# Editing a nanobody against 4a-hydroxytetrahydrobiopterin dehydratase

The target is 4a-hydroxytetrahydrobiopterin dehydratase from Marinifilum.

Target sequence: MNILLEQGWSEIDSKLIKNYVLSDFTHAIKFINLIAEDAEKVDHHPDIKLYKYKNVRVTLTTHSKRRITEKDISLAKQIDKIFDSIN

Starting nanobody, numbered sequentially along its chain: QVQLVESGGGLVQAGGSLRLSCAASGRTLSLFTMAWFRQAPGKEREFVAAVDVVGDTEYADSVKGRFTISRDNAKNTVFLQMNSLKPEDTAVYYCAATLDDPEEFEPSKFSYWGQGTQVTVSS

Predicted starting complex, target first:
Amino acid sequence: MNILLEQGWSEIDSKLIKNYVLSDFTHAIKFINLIAEDAEKVDHHPDIKLYKYKNVRVTLTTHSKRRITEKDISLAKQIDKIFDSIN
Amino acid sequence: QVQLVESGGGLVQAGGSLRLSCAASGRTLSLFTMAWFRQAPGKEREFVAAVDVVGDTEYADSVKGRFTISRDNAKNTVFLQMNSLKPEDTAVYYCAATLDDPEEFEPSKFSYWGQGTQVTVSS
């Protein structure tokens, strides 16, 4: 948890939220597709919003438990790795 | 938990100016669409101005050209500069926040609210 907060994630109302700015629309779509790939592997899916053509907001929570779980924390760390690999 | 606190209200003569501030708890303001609403006695709360996470703004027609909303994410604060004030601007002004990206700025779309600050414009 503390590592995610240091990396720019915020905990609000039992959700982990982070905004990413990609270099352009194509990189934003690529980022989203790579996130989707990992989400399917672990069967845990974030809310993802693409807005203002290159901005991506990722929201993680475990809906069935209405809180943040280790699934959210693990996927959040992986998403940061994905961002670093393409930006 | 997000807490919002308004300040800067008061009594002002018609034609005058006031600057309202809204301070948010923590360093979370950058995640929110922020808005000002107002409520005059006997009326429903109405939209005044909004600014989204990328800085795009929207204004009620009644305040366009007179009011300016701005945000300072480093200070975790949103402002409402009110110029050319009219008696019709007299109301309690509320700061509000949402994580959503609403197309219409209805009070029901906002999750967090301040306590309000009174603005009174005398003729």

Every structure here is predicted, and every binding outcome is inferred from those structures rather than measured.

## CDR1 and its neighboring loops

Trial 1 makes T28L, S30H and L31N, which together leave the predicted stability of the complex about unchanged. The binder's Leu31 lies against target Ile12 and Ile17, whereas Asn31 hydrogen-bonds to the target's Ser10 and the backbone of Gly8, Ile17 and Asn19. However, the pose shifts and binder Val54 and Asp56 lose target Lys52, which may cancel the gain. The starting design remains the running best.

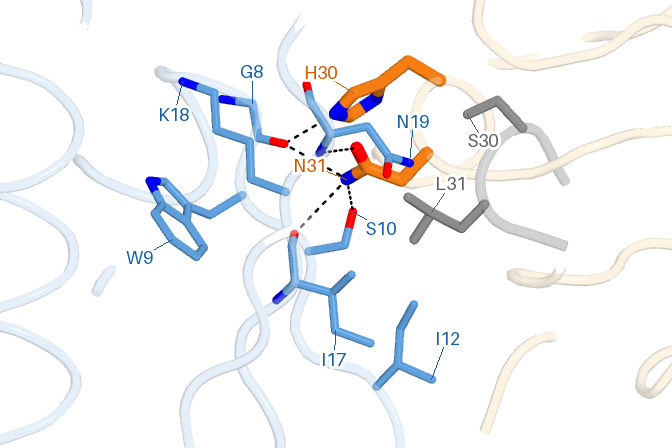
L31N and S30H near target Gly8, Ser10, Ile17 and Asn19, with old side chains gray, new ones orange and target residues blue. Dashes in these pictures mark polar contacts in a single prediction; the text follows the consensus of the predictions, so the two can differ.

Looking at F32S, D101S and Y112F in trial 2, the predicted binding verdict is strongly unfavorable. The edits remove the groups that cover target Ile12, form a salt bridge with Lys49 and hydrogen-bond to Asp13, respectively. The variant cannot be placed reliably on the target, and which loss matters most is unclear.

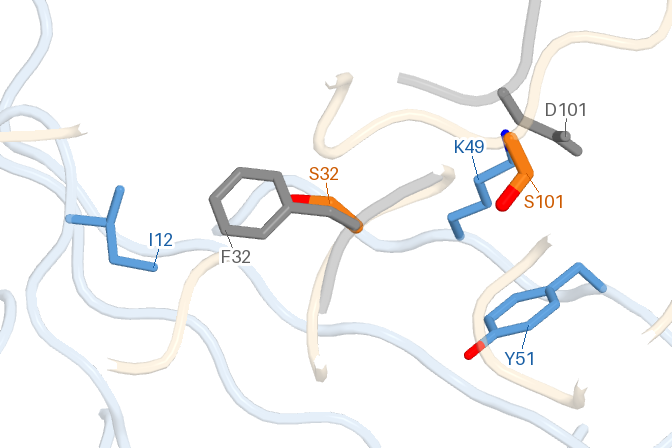
D101S and F32S with target Ile12, Lys49 and Tyr51.

Trial 3 sets L31N, F32L and E106R against the running best: a large predicted advantage to the variant. Binder Asn31 again bonds to target Gly8, Ser10, Ile17 and Asn19. Its amide both donates and accepts hydrogen bonds, which suits exposed backbone. Binder Leu32 keeps the contact with target Ile12, while Arg106 has no lasting partner there. Since Asn31 also appears in the tied first trial, it may need the smaller neighbor at position 32 to pay off. All three edits carry forward.

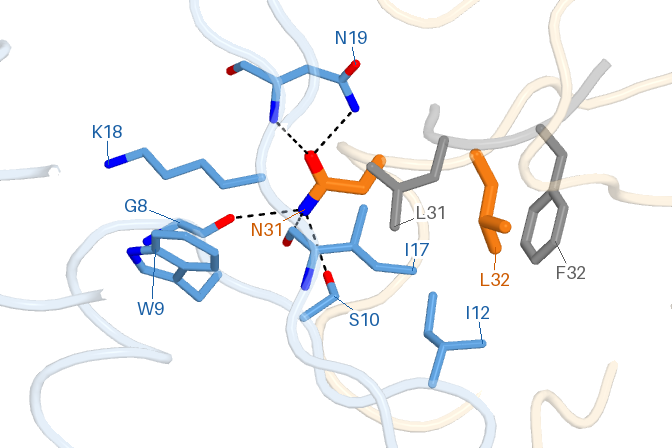
L31N and F32L among target Gly8, Ser10, Ile12, Ile17 and Asn19.

In trial 4, the predicted outcome of D56Y, L99W and D101S is a less stable complex. Binder Tyr56 gives up a marginal contact with target Lys52, and the bulky Trp99 trades target Ile12 for packing against Arg57. Binder Ser101 gains a hydrogen bond to that arginine, but removing two acids near a basic patch may cost more.

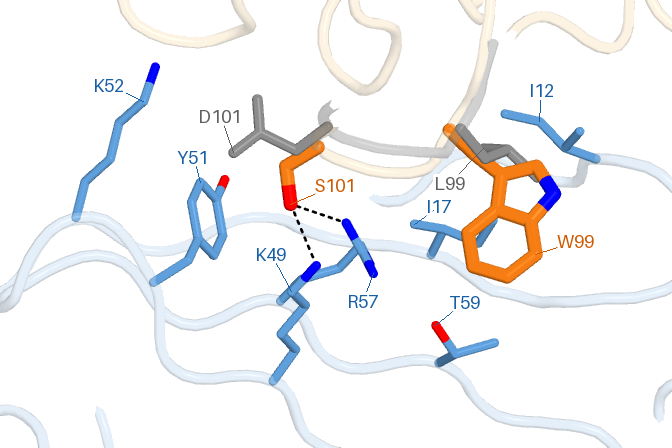
L99W and D101S with target Ile12, Ile17, Tyr51 and Arg57.

For S30H and T33N in trial 5, the computed binding verdict is favorable. Where the binder's Ser30 only grazes the target, the longer His30 hydrogen-bonds to the backbone of target Gly8. Binder Val53 also regains packing against target Tyr51. Position 33 makes no consistent contact before or after, though its contribution is not isolated. Both edits join the running best.

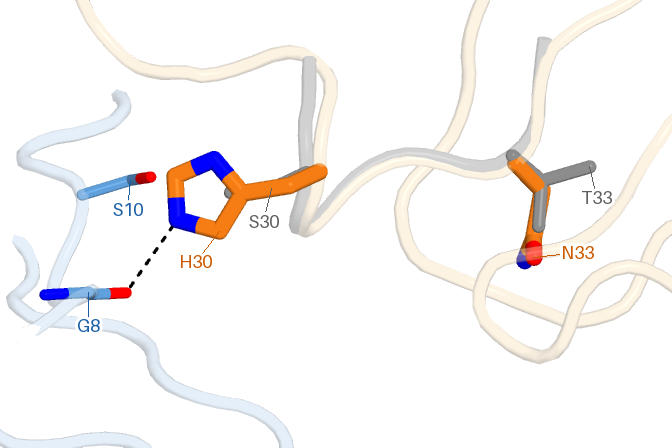
S30H and T33N with target Gly8 and Ser10.

## The target's Ser10, Ile12 and Lys52

Trial 6 compares R27H, T28S and D56G with the running best, which holds a large predicted advantage. Binder His27 rests on target Ile12 in place of Arg27's backbone hydrogen bond to target Ser10, and the smaller Ser28 leaves that isoleucine. Binder Gly56 cannot keep the salt bridge to target Lys52, and nearby packing goes too, suggesting that both CDR1 and CDR2 loosen.

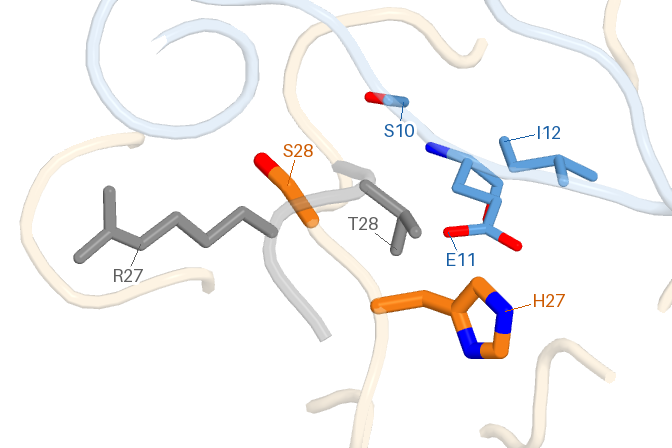
R27H and T28S near target Ser10, Glu11 and Ile12, with the old binder laid onto the new pose.

Trial 7 brings D52E, P102D and E104L, and the modelled outcome is a more stable complex. Binder Glu52 keeps the salt bridge to target Lys52 with a longer side chain. Binder positions 102 and 104 have no steady contact, but nearby Asp101 gains salt bridges to target Lys49 and Arg57, taking over the latter from binder Asp100. The benefit may therefore come indirectly, through how CDR3 sits. All three edits are kept.

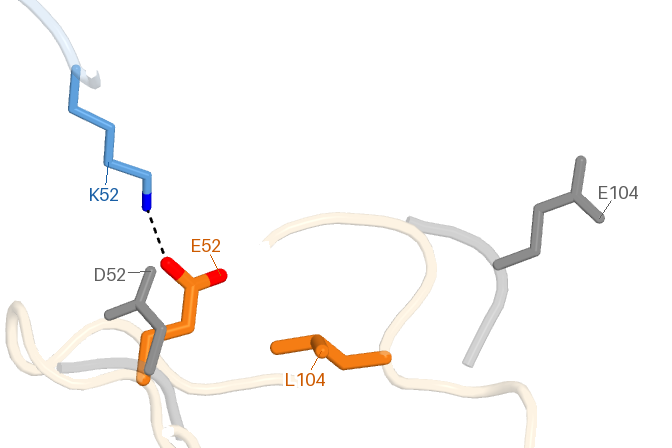
D52E and E104L with target Lys52.

Looking at N31L, L32I and V54T in trial 8, the expected binding verdict is strongly unfavorable. No trustworthy pose emerges, so only the old contacts offer clues. A leucine side chain cannot make the hydrogen bonds of binder Asn31, and threonine adds polarity where binder Val54 leans on target Lys52 and Asn55.

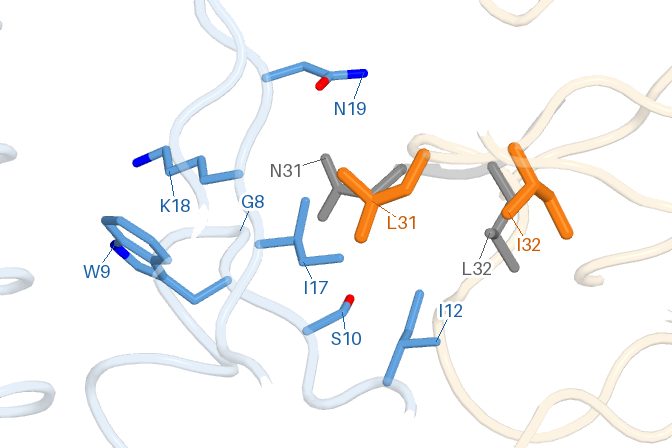
N31L and L32I near target Gly8, Ser10, Ile12 and Asn19.

Trial 9 weighs T28L, M34V and K109R against the running best: predicted advantage to the variant. Binder Leu28 touches target Ile12 as threonine does, but offers a larger nonpolar surface. Binder positions 34 and 109 make no regular contact, and a few contacts elsewhere disappear, so the interface does not clearly explain the gain. This variant becomes the running best.

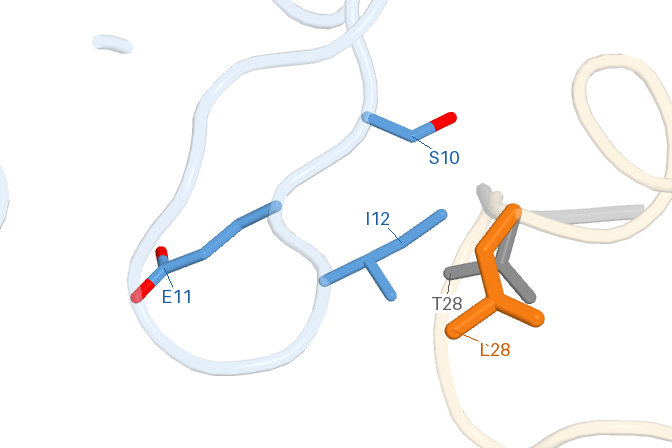
T28L beside target Ser10, Glu11 and Ile12.

In trial 10, N31Q, L32V and Y112R are predicted to destabilize the complex greatly, and the pose is too uncertain to read. Binder Gln31 retains an amide, but its extra carbon may put it out of register with the target backbone. The other edits shorten binder Leu32 and remove the Tyr112 ring, both of which cover target Ile12.

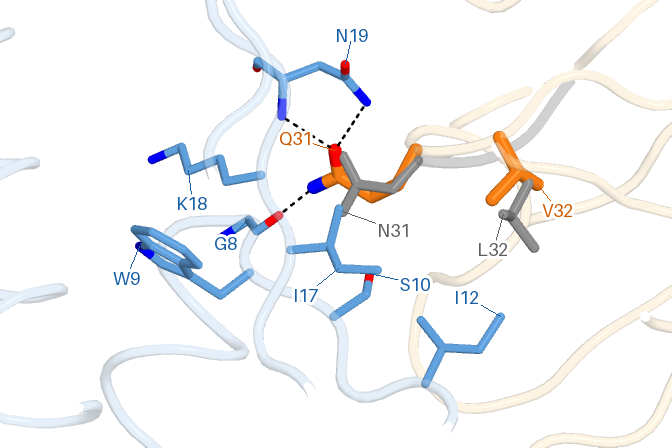
N31Q and L32V with target Ser10, Ile12, Ile17 and Asn19.

## CDR3 and the target's Lys49, Tyr51 and Arg57

For H30Y, N33D and D101Y in trial 11, the predicted binding verdict is heavily unfavorable. Binder Asp101 pairs with both Lys49 and Arg57 of the target and touches Tyr51, whereas the uncharged Tyr101 finds no lasting contact. Binder Tyr30 still meets target Gly8, but without histidine's hydrogen bond.

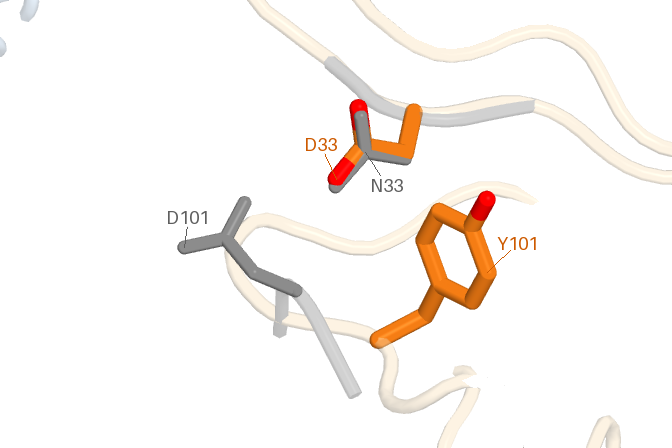
D101Y and N33D, with the old binder laid onto the new pose and no target residue close enough to draw.

Trial 12 sets L32I, V53T and D101Y against the running best, which keeps a wide computed advantage. This time binder Tyr101 lies against target Lys49, Tyr51 and Lys52, but the salt bridges are still gone. Binder Ile32, branched closer to the backbone than leucine, loses target Ile12, and binder Thr53 retains only a glancing contact with target Asn19.

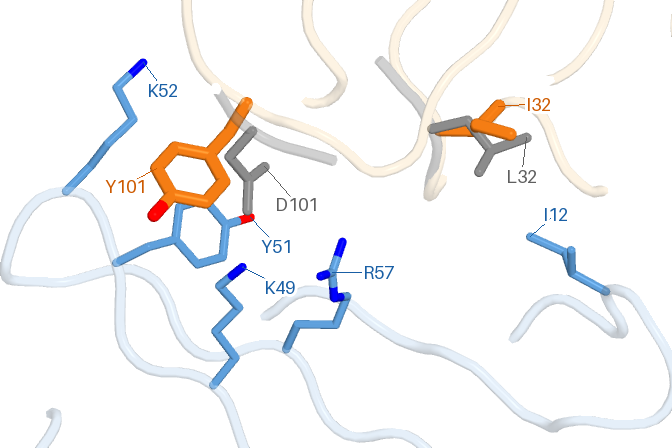
D101Y and L32I with target Ile12, Lys49, Tyr51, Lys52 and Arg57.

In trial 13, the predicted outcome of N33D, L99V and Y112W is a less stable complex. Binder Trp112 preserves tyrosine's contacts with target Ile12 and Asp13, so the cost probably lies elsewhere. The shorter Val99 no longer reaches target Ile17, and binder Asp101 loses target Tyr51 and Arg57.

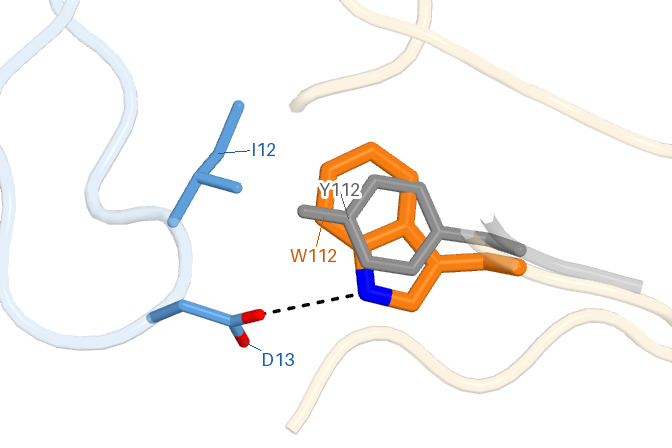
Y112W beside target Ile12 and Asp13.

Looking at R27Q and D101Y in trial 14, the modelled binding verdict is strongly unfavorable. Binder Gln27 engages target Glu11 and Ile12 instead of Ser10, while binder Leu28 loses that isoleucine. Tyr101 touches target Lys49 and Arg57 but cannot balance their charges. All three variants with this tyrosine fare poorly, which suggests that the acid matters, although it is never changed alone.

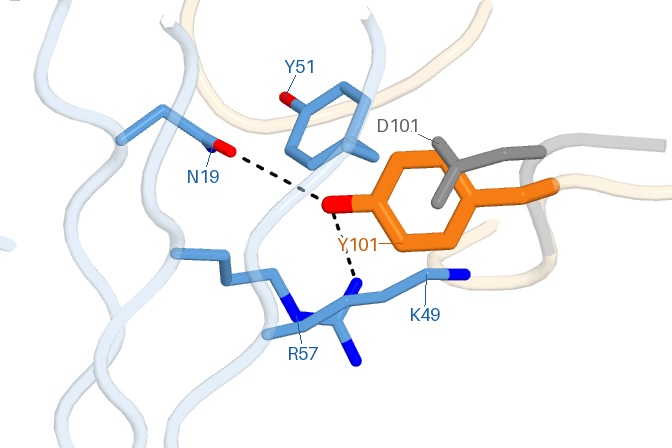
D101Y among target Asn19, Lys49, Tyr51 and Arg57.

## CDR1 and CDR2, from the target's Gly8 to Asn55

Trial 15 compares N31L, L32F and E52D with the running best: a large predicted advantage to the running best. All three restore starting residues, yet no dependable pose results. Losing the hydrogen bonds of binder Asn31 is a plausible cause, and the other adopted edits may have come to rely on them.

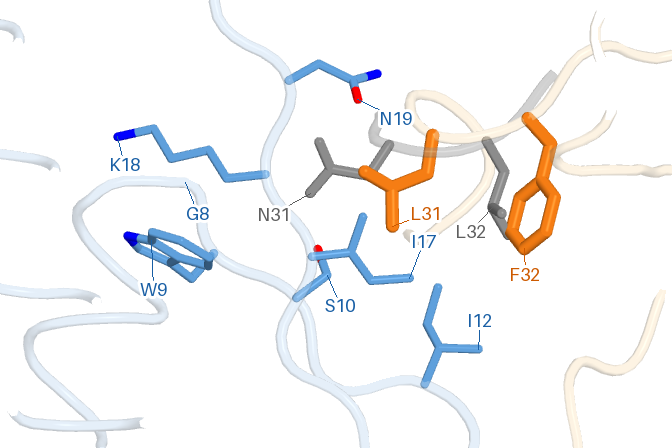
N31L and L32F near target Gly8, Ser10, Ile12 and Asn19.

Trial 16 makes L32V, E52L and V54S, which are expected to destabilize the complex severely. Binder Leu52 has no charge to pair with target Lys52. Binder Val32 scarcely reaches target Ile12, and Ser54 gives up nearly all of valine's packing against target Tyr51, Lys52 and Asn55. Charge pairing and nonpolar coverage shrink together.

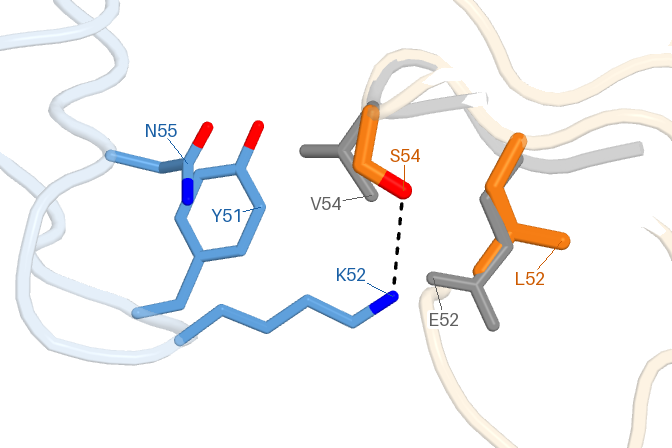
V54S and E52L with target Tyr51, Lys52 and Asn55.

## Around the target's Ile12, Asp13 and Ile17

For H30Q, N33E and Y112V in trial 17, the computed binding verdict is strongly unfavorable. Binder Glu33 gains a salt bridge to target Arg57. However, Gln30 loses the hydrogen bond to target Gly8, and Val112 keeps target Ile12 but cannot replace tyrosine's bond to Asp13. A new charge pair apparently does not offset these and other lost contacts.

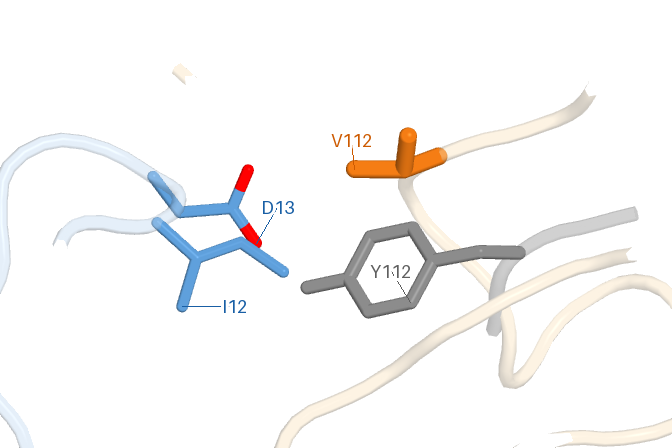
Y112V beside target Ile12 and Asp13.

Trial 18 weighs R27V and L28T against the running best, which has a large predicted advantage. The two binder positions swap roles: Val27 takes over the packing against target Ile12, and Thr28 the backbone hydrogen bond to target Ser10. Binder Tyr112 also loses its packing against target Asp13. CDR1 may sit less comfortably, but the contacts do not explain so large a drop.

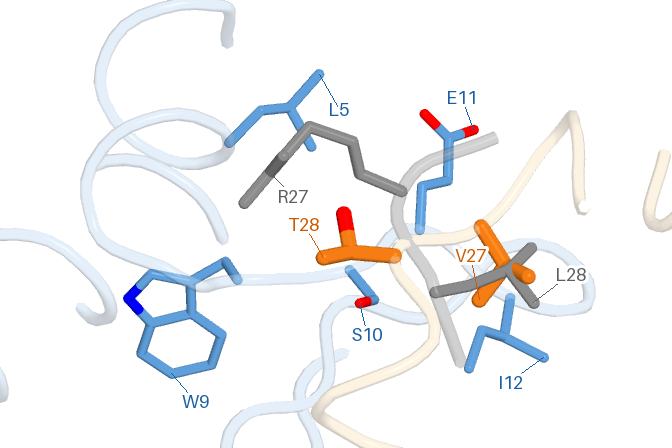
L28T and R27V near target Leu5, Ser10, Glu11 and Ile12.

In trial 19, the predicted outcome of H30N, E52F and L99M is a much less stable complex. Binder Met99 preserves leucine's contacts with target Ile17 and Arg57. The likelier causes are binder Asn30 and Phe52, which lose the hydrogen bond to target Gly8 and the salt bridge to target Lys52, respectively.

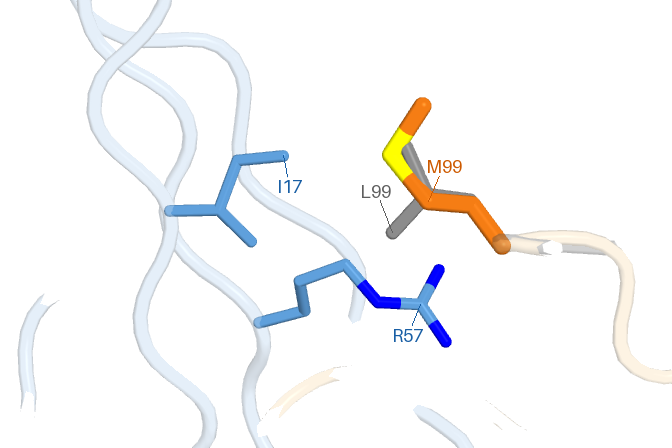
L99M with target Ile17 and Arg57.

## The whole interface

The best design overall comes from trial 9 and is predicted to bind far better than the start, with a confidently modelled interface. It carries T28L, S30H, L31N, F32L, T33N, M34V, D52E, P102D, E104L, E106R and K109R.

Final sequence: QVQLVESGGGLVQAGGSLRLSCAASGRLLHNLNVAWFRQAPGKEREFVAAVEVVGDTEYADSVKGRFTISRDNAKNTVFLQMNSLKPEDTAVYYCAATLDDDELFRPSRFSYWGQGTQVTVSS

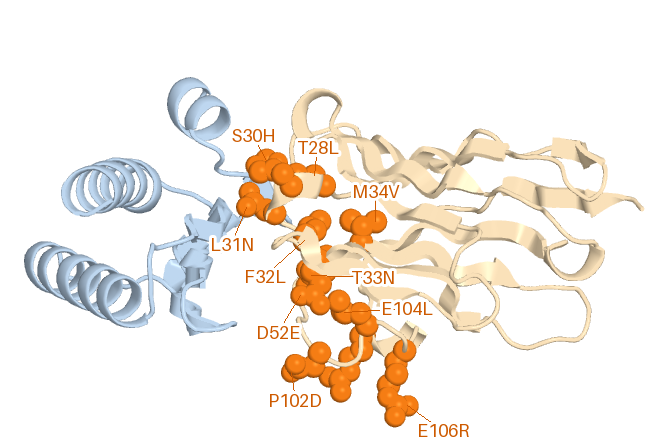
The final complex, with the target pale blue, the binder pale orange and side chains that differ from the start as orange spheres.

Because every trial combines edits, preferences at single positions are inferences. In the binder's CDR1, the predictions favor Asn31 for hydrogen bonds to the target's Ser10 and the backbone of Gly8, Ile17 and Asn19, with binder His30 adding another to Gly8. They also favor leucines at binder positions 28 and 32 over target Ile12, and keeping binder Arg27, whose backbone bonds to target Ser10.

On the target's basic patch, the predictions favor acids: binder Glu52 and Asp56 for target Lys52, and binder Asp101 for target Lys49 and Arg57. Nonpolar side chains fill in around them, with binder Val53 on target Asn19, Val54 on target Tyr51, Lys52 and Asn55, and Leu99 on target Ile17. An aromatic hydrogen-bond donor at binder position 112 suits target Ile12 and Asp13.

The predictions disfavor binders that replace Asn31 or His30, trade the interface acids for uncharged residues, put valine or isoleucine at position 32, or shrink the side chains at positions 54, 99 and 112.